User: The target is a DUF6869 domain-containing protein from Modestobacter.

Target sequence: MDLTWADAVPAYRRHHELSRGDGEAGGHRWALERVEDAVRDGDLPVEVLDAMVRDPDGDAEYRAHLAAGPLEDLLAHHTDAYAAAFADRCSADPRWVEALGGVWLEAAVWDRLPAVLQRIVPEPCRRVPAVPGPHPRAGRSRLSPAVADA

Starting binder: MDEIEKEFFEVLSSRSPEKMEKYIEILEKKYREKKSKNLSKKKVIKLVYLIYHMRKYIRYLKS

Co-folded model of the target and the binder:
Amino acid sequence: MDLTWADAVPAYRRHHELSRGDGEAGGHRWALERVEDAVRDGDLPVEVLDAMVRDPDGDAEYRAHLAAGPLEDLLAHHTDAYAAAFADRCSADPRWVEALGGVWLEAAVWDRLPAVLQRIVPEPCRRVPAVPGPHPRAGRSRLSPAVADA
Amino acid sequence: MDEIEKEFFEVLSSRSPEKMEKYIEILEKKYREKKSKNLSKKKVIKLVYLIYHMRKYIRYLKS
């Protein structure tokens, strides 16, 4: 793992922990922003995600946060770049299986997943709106076009 | 789909950030209650997931 990411991994978890508790999360916001930027660009290294998912100080609530956040966004908007690596990780570690069990995807994305991920990621409900990606950068949306669901 | 998921998608379908923010307050209260009583671990995990999801939708709608 790149040394510049080494500080971001624990800071991202601390942001989550402080946001869920009574603490001040603002001192760790830089890690949230760094991860969100990398998710938008599809540049978040899988080894960094692996360190987050396997974080010995992380719990099941943290992995649910990872599932709804970076894991889902990467599978939804950067499917071809991440799906095979996520499948490999699920085959190696039950914490990855636990996390990806909480991911919601639109049918078009889910249909393209490797079979191992299709057994783990819930089948889309037809009434479930498309999952938005991370907050878009100024000027251009990177979100799924199905947001217009009503 | 269970009752909390049905309520979640009804609020989401409203496309109203104000209603979504009010619903997040309800989910946060449920989370704190179950967390403080150390009840149902699976329910607490689902609440974290739903809260984060609703916040993502609000950010999207405001973008």

Reply: Every structure and outcome here is a model's prediction, and none is a laboratory measurement.

User: In the binder's third helix, Val48 touches target Glu61, while His53 touches target Ala68 and Val131 and hydrogen-bonds to Glu72. What does Val48Thr + His53Glu do?

Reply: It brings a large predicted loss, with no reliable binding pose. Glu53 would face the target's Glu72, so repulsion is plausible, though Thr48 may contribute.

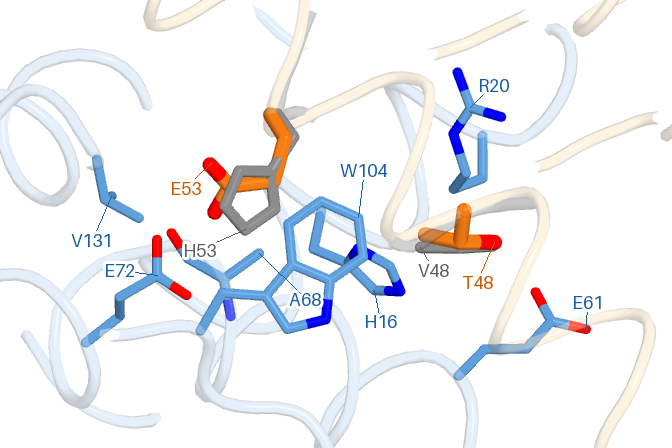
His53Glu and Val48Thr laid onto the baseline pose near target Glu61 and Glu72, with old side chains gray, new ones orange and target residues blue. These views use one predicted model apiece and draw its polar contacts as dashes; some don't hold up in repeat predictions, and the text doesn't count them.

User: Tyr52, in the same helix, lies against target His65, Ala68 and Gly69. What about Tyr52Leu?

Reply: This predicted gain becomes the baseline. Leucine keeps His65 and Ala68 as the binder shifts, suggesting that a smaller hydrophobic side chain fits this target helix better.

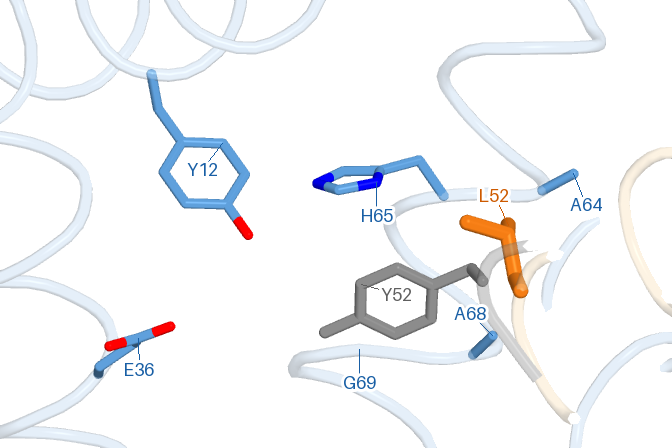
Tyr52Leu beside target His65, Ala68 and Gly69.

User: And Arg15Glu + His53Leu + Leu61Phe? His53 now touches target Ala68 and Trp104 and still bonds to Glu72; the other two lack steady contacts.

Reply: The predicted loss is large, and the binder finds no convincing placement. Leucine cannot hydrogen-bond to Glu72, which may matter, but three mutations share the blame.

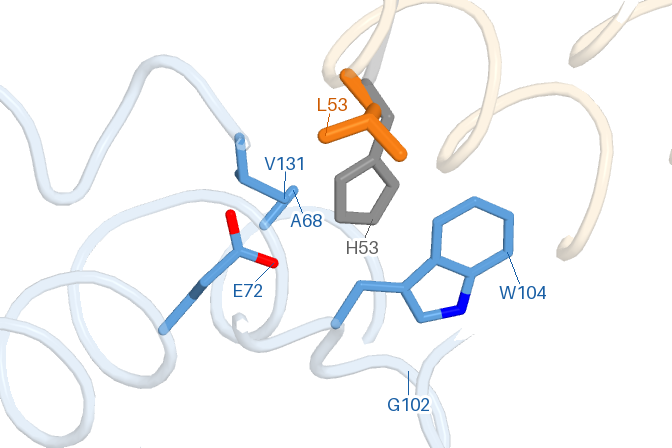
His53Leu near target Ala68, Glu72 and Trp104.

User: What about Phe9Glu + His53Lys + Tyr60Phe? Besides His53's bond to target Glu72, this involves first-helix Phe9 on target Arg127 and Tyr60 on target Pro132.

Reply: That gives a predicted loss. Lys53 forms a salt bridge with Glu72, but positions 9 and 60 lose their steady contacts, perhaps outweighing it.

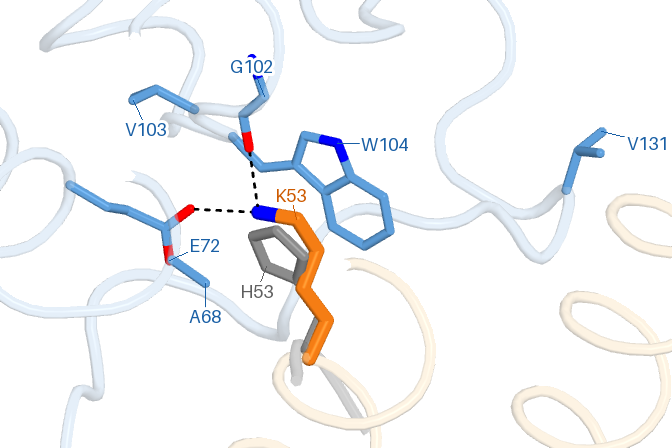
His53Lys near target Glu72 and Trp104.

User: Ile45 touches target Ala60 and Glu61, Val48 touches Glu61, and His53 bonds to Glu72. How does Ile45Val + Val48Tyr + His53Lys fare?

Reply: It yields a predicted gain, and all three carry forward. Val45 keeps Ala60, Tyr48 reaches target His16 and Arg20 and hydrogen-bonds to the histidine, and Lys53 pairs with Glu72. Longer reach and complementary charge could both help, but neither is isolated.

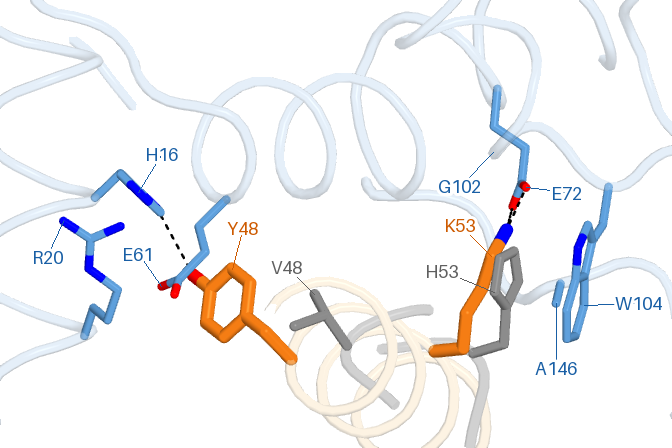
His53Lys and Val48Tyr with target His16, Arg20, Glu61 and Glu72.

User: Met1 grazes target Cys125, second-helix Tyr31 hydrogen-bonds to target Glu61, and Lys53 pairs with Glu72. What follows from Met1Leu + Tyr31Phe + Lys53Ala?

Reply: A large predicted loss follows, leaving no dependable pose. Two polar links to target glutamates are removed together, and either could be responsible.

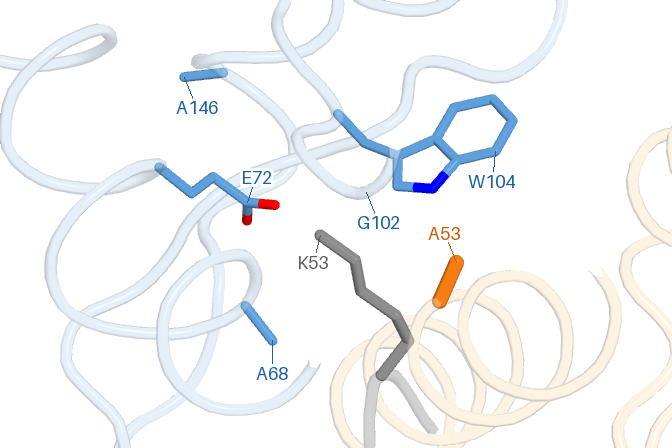
Lys53Ala near target Ala68, Glu72 and Trp104.

User: Lys56 forms salt bridges with target Glu72 and Asp73 and hydrogen-bonds to Ala68's backbone. What about Lys56Leu?

Reply: This mutation alone causes a large predicted loss, and the pose becomes uncertain. Leucine offers neither charge nor a side-chain hydrogen-bond donor, which this acidic patch probably needs.

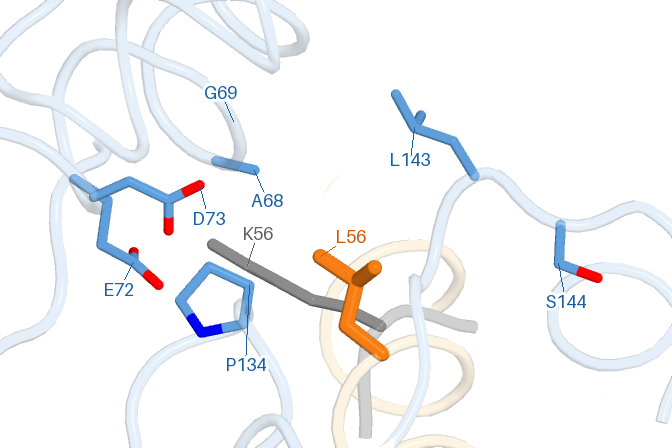
Lys56Leu near target Ala68, Glu72 and Asp73.

User: Tyr48 bonds to target His16 and rests against Arg20 and Glu61. How does Tyr48Arg compare?

Reply: The prediction is essentially unchanged, so tyrosine stays. Arginine keeps Arg20 and Glu61 but loses His16. The binder shifts, and new hydrogen bonds from its Tyr57 and Tyr60 to target Glu72 and Asp73 may compensate.

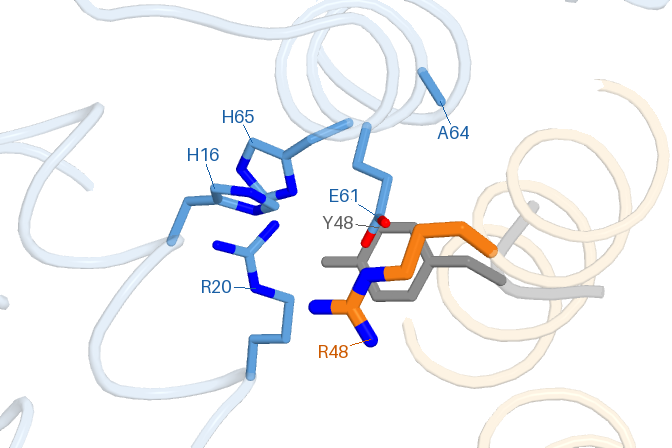
Tyr48Arg among target His16, Arg20 and Glu61.

User: Arg59, late in the third helix, has no steady target contact. And Arg59Tyr?

Reply: The result is a predicted loss, although tyrosine picks up target Arg142. The contacts don't explain it; removing a positive charge near an acidic surface is one possibility.

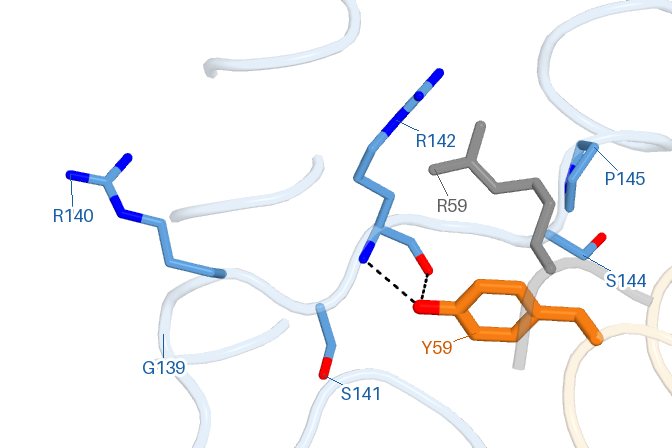
Arg59Tyr near target Arg142.

User: Loop residue Arg15 hydrogen-bonds to target Ala130's backbone, Arg55 has no steady partner, and Tyr57 brushes target Trp104. What does Arg15Gly + Arg55Leu + Tyr57Arg do?

Reply: It produces a large predicted loss, without a trustworthy pose. Glycine gives up that hydrogen bond and may loosen the loop, but the three effects cannot be separated.

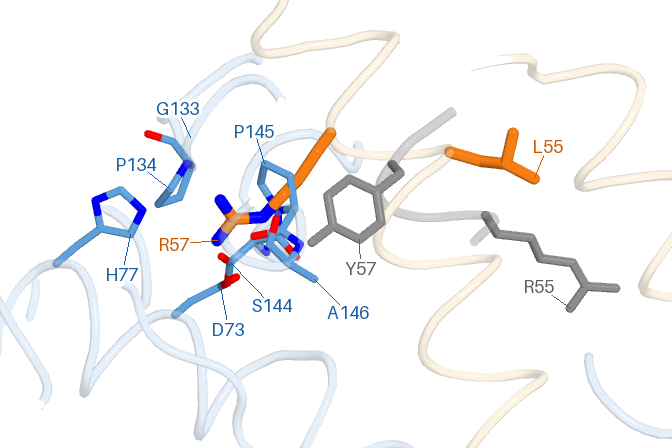
Tyr57Arg and Arg55Leu laid onto the baseline pose near target Asp73, His77 and Pro134.

User: Returning to Tyr48 and its contacts with target His16, Arg20 and Glu61, what about Tyr48Gln?

Reply: Neither a gain nor a loss is predicted, and the baseline stands. Glutamine only skims those three, while binder Tyr57 and Tyr60 again gain hydrogen bonds. Tyr48's ring and its bond to His16 therefore seem replaceable.

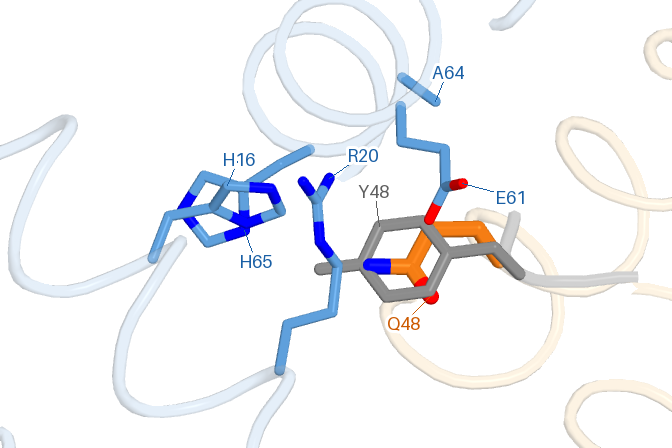
Tyr48Gln among target His16, Arg20 and Glu61.

User: Phe8, in the first helix, packs against target Trp104. How does Phe8Ile fare?

Reply: It suffers a large predicted loss. Isoleucine makes no steady contact, and neighboring Phe9 also leaves Trp104 as the binder moves. Hydrophobicity alone seems insufficient; the ring's reach and flat face probably matter.

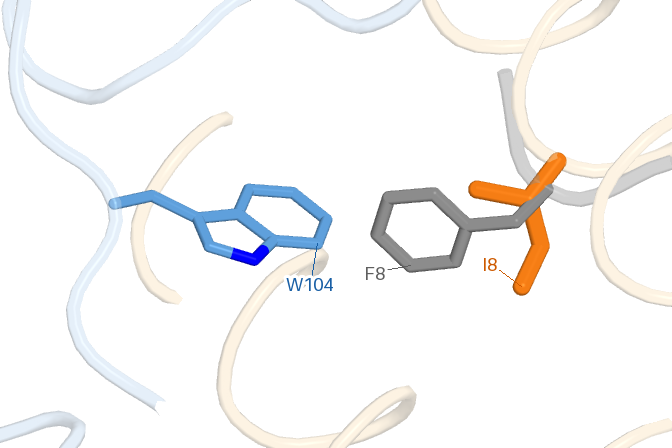
Phe8Ile beside target Trp104.

User: Phe9 touches target Trp104 and Val128, and Tyr57 only brushes Trp104. What about Phe9His + Tyr57Glu?

Reply: The pair gives a predicted loss. The binder shifts, His9 meets target Pro136 instead, Glu57 has no steady partner, and binder Tyr60 leaves target Pro132. More polar side chains may suit this nonpolar surface poorly.

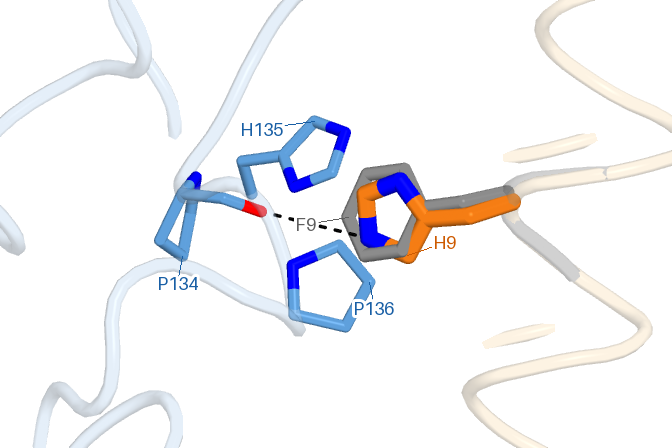
Phe9His near target Pro134, His135 and Pro136, with the old binder laid onto the new pose.

User: Leu12 touches target Val131, while Tyr49 touches target Ala64 and hydrogen-bonds to Trp104 and Gly102's backbone. And Leu12Phe + Tyr49Leu?

Reply: Together they give a predicted gain and form the new baseline. In a shifted pose, Phe12 rests on target Pro129, and Leu49 keeps Ala64 and Gly102 without the hydrogen bonds. Better nonpolar fit may explain it, at either position or both.

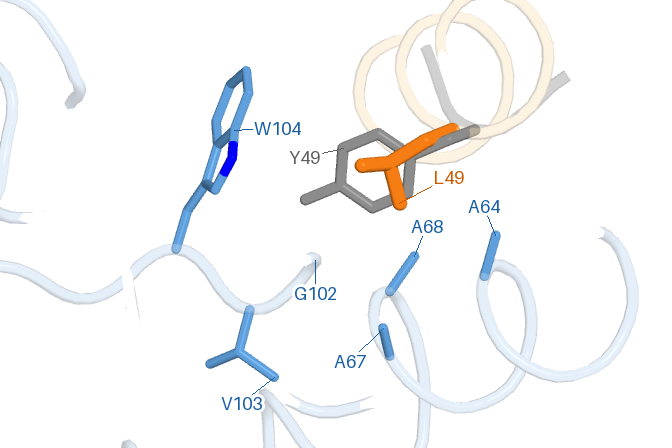
Tyr49Leu near target Ala64, Gly102 and Trp104.

User: Lys56 still links target Ala68, Glu72 and Asp73. What does Lys56Gly do?

Reply: The model predicts a large loss and cannot settle on a pose. Glycine may weaken the helix, but leucine's similar result points to the missing lysine interactions.

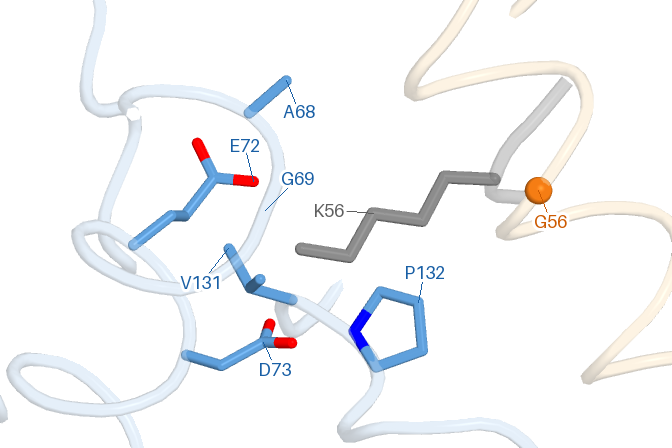
Lys56Gly laid onto the baseline pose near target Ala68, Glu72 and Asp73.

User: Lys42 and Arg55 lack steady contacts, and Tyr57 now touches target Pro132. What about Lys42Ala + Arg55Lys + Tyr57Leu?

Reply: This variant brings a predicted gain and becomes the baseline. Leu57 keeps Pro132, and the other two still have no steady partner, so the contacts leave the gain unexplained.

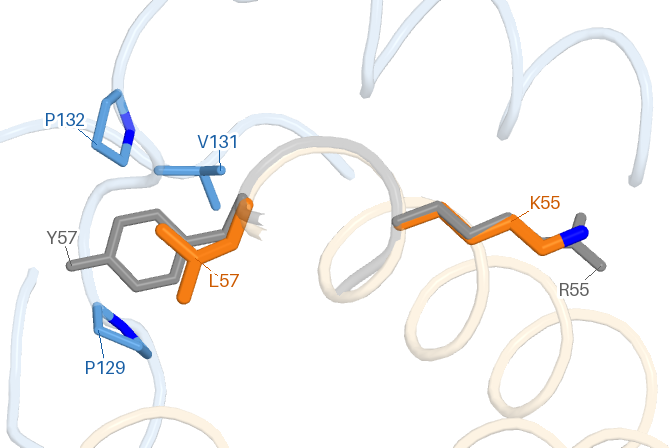
Tyr57Leu and Arg55Lys with target Pro129, Val131 and Pro132.

User: Which design is best overall, and what does this target want?

Reply: That latest baseline is best, a large predicted gain over the start, with a confidently modelled interface.

Final binder: MDEIEKEFFEVFSSRSPEKMEKYIEILEKKYREKKSKNLSKAKVVKLYLLILKMKKLIRYLKS

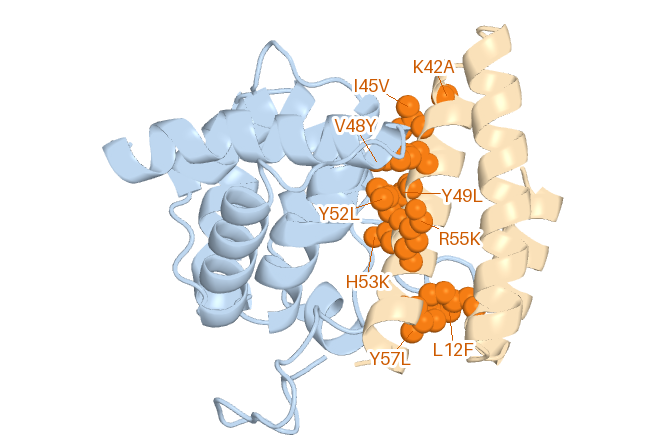
The final complex, with the target pale blue, the binder pale orange and side chains that differ from the start as orange spheres.

The predictions most clearly favor lysine at binder position 56, facing target Glu72 and Asp73, and an aromatic ring at 8, against target Trp104. They also favor leucine over tyrosine at 52, against target His65 and Ala68.

Support for the rest comes from combined mutations and modelled contacts. Binder Lys53 adds a salt bridge to Glu72, and Tyr31 and Lys35 engage target Glu61. Binder Leu49 covers target Ala64 and Gly102, while Phe9, Phe12, Leu57 and Tyr60 line the target's proline-rich loop around Pro129 and Pro132. Position 48 is more forgiving, accepting tyrosine, arginine or glutamine.

The predictions argue against leucine or glycine at 56, isoleucine at 8 and tyrosine at 59. Less certainly, they disfavor acidic or nonpolar side chains at 53 and polar ones at 9 and 57.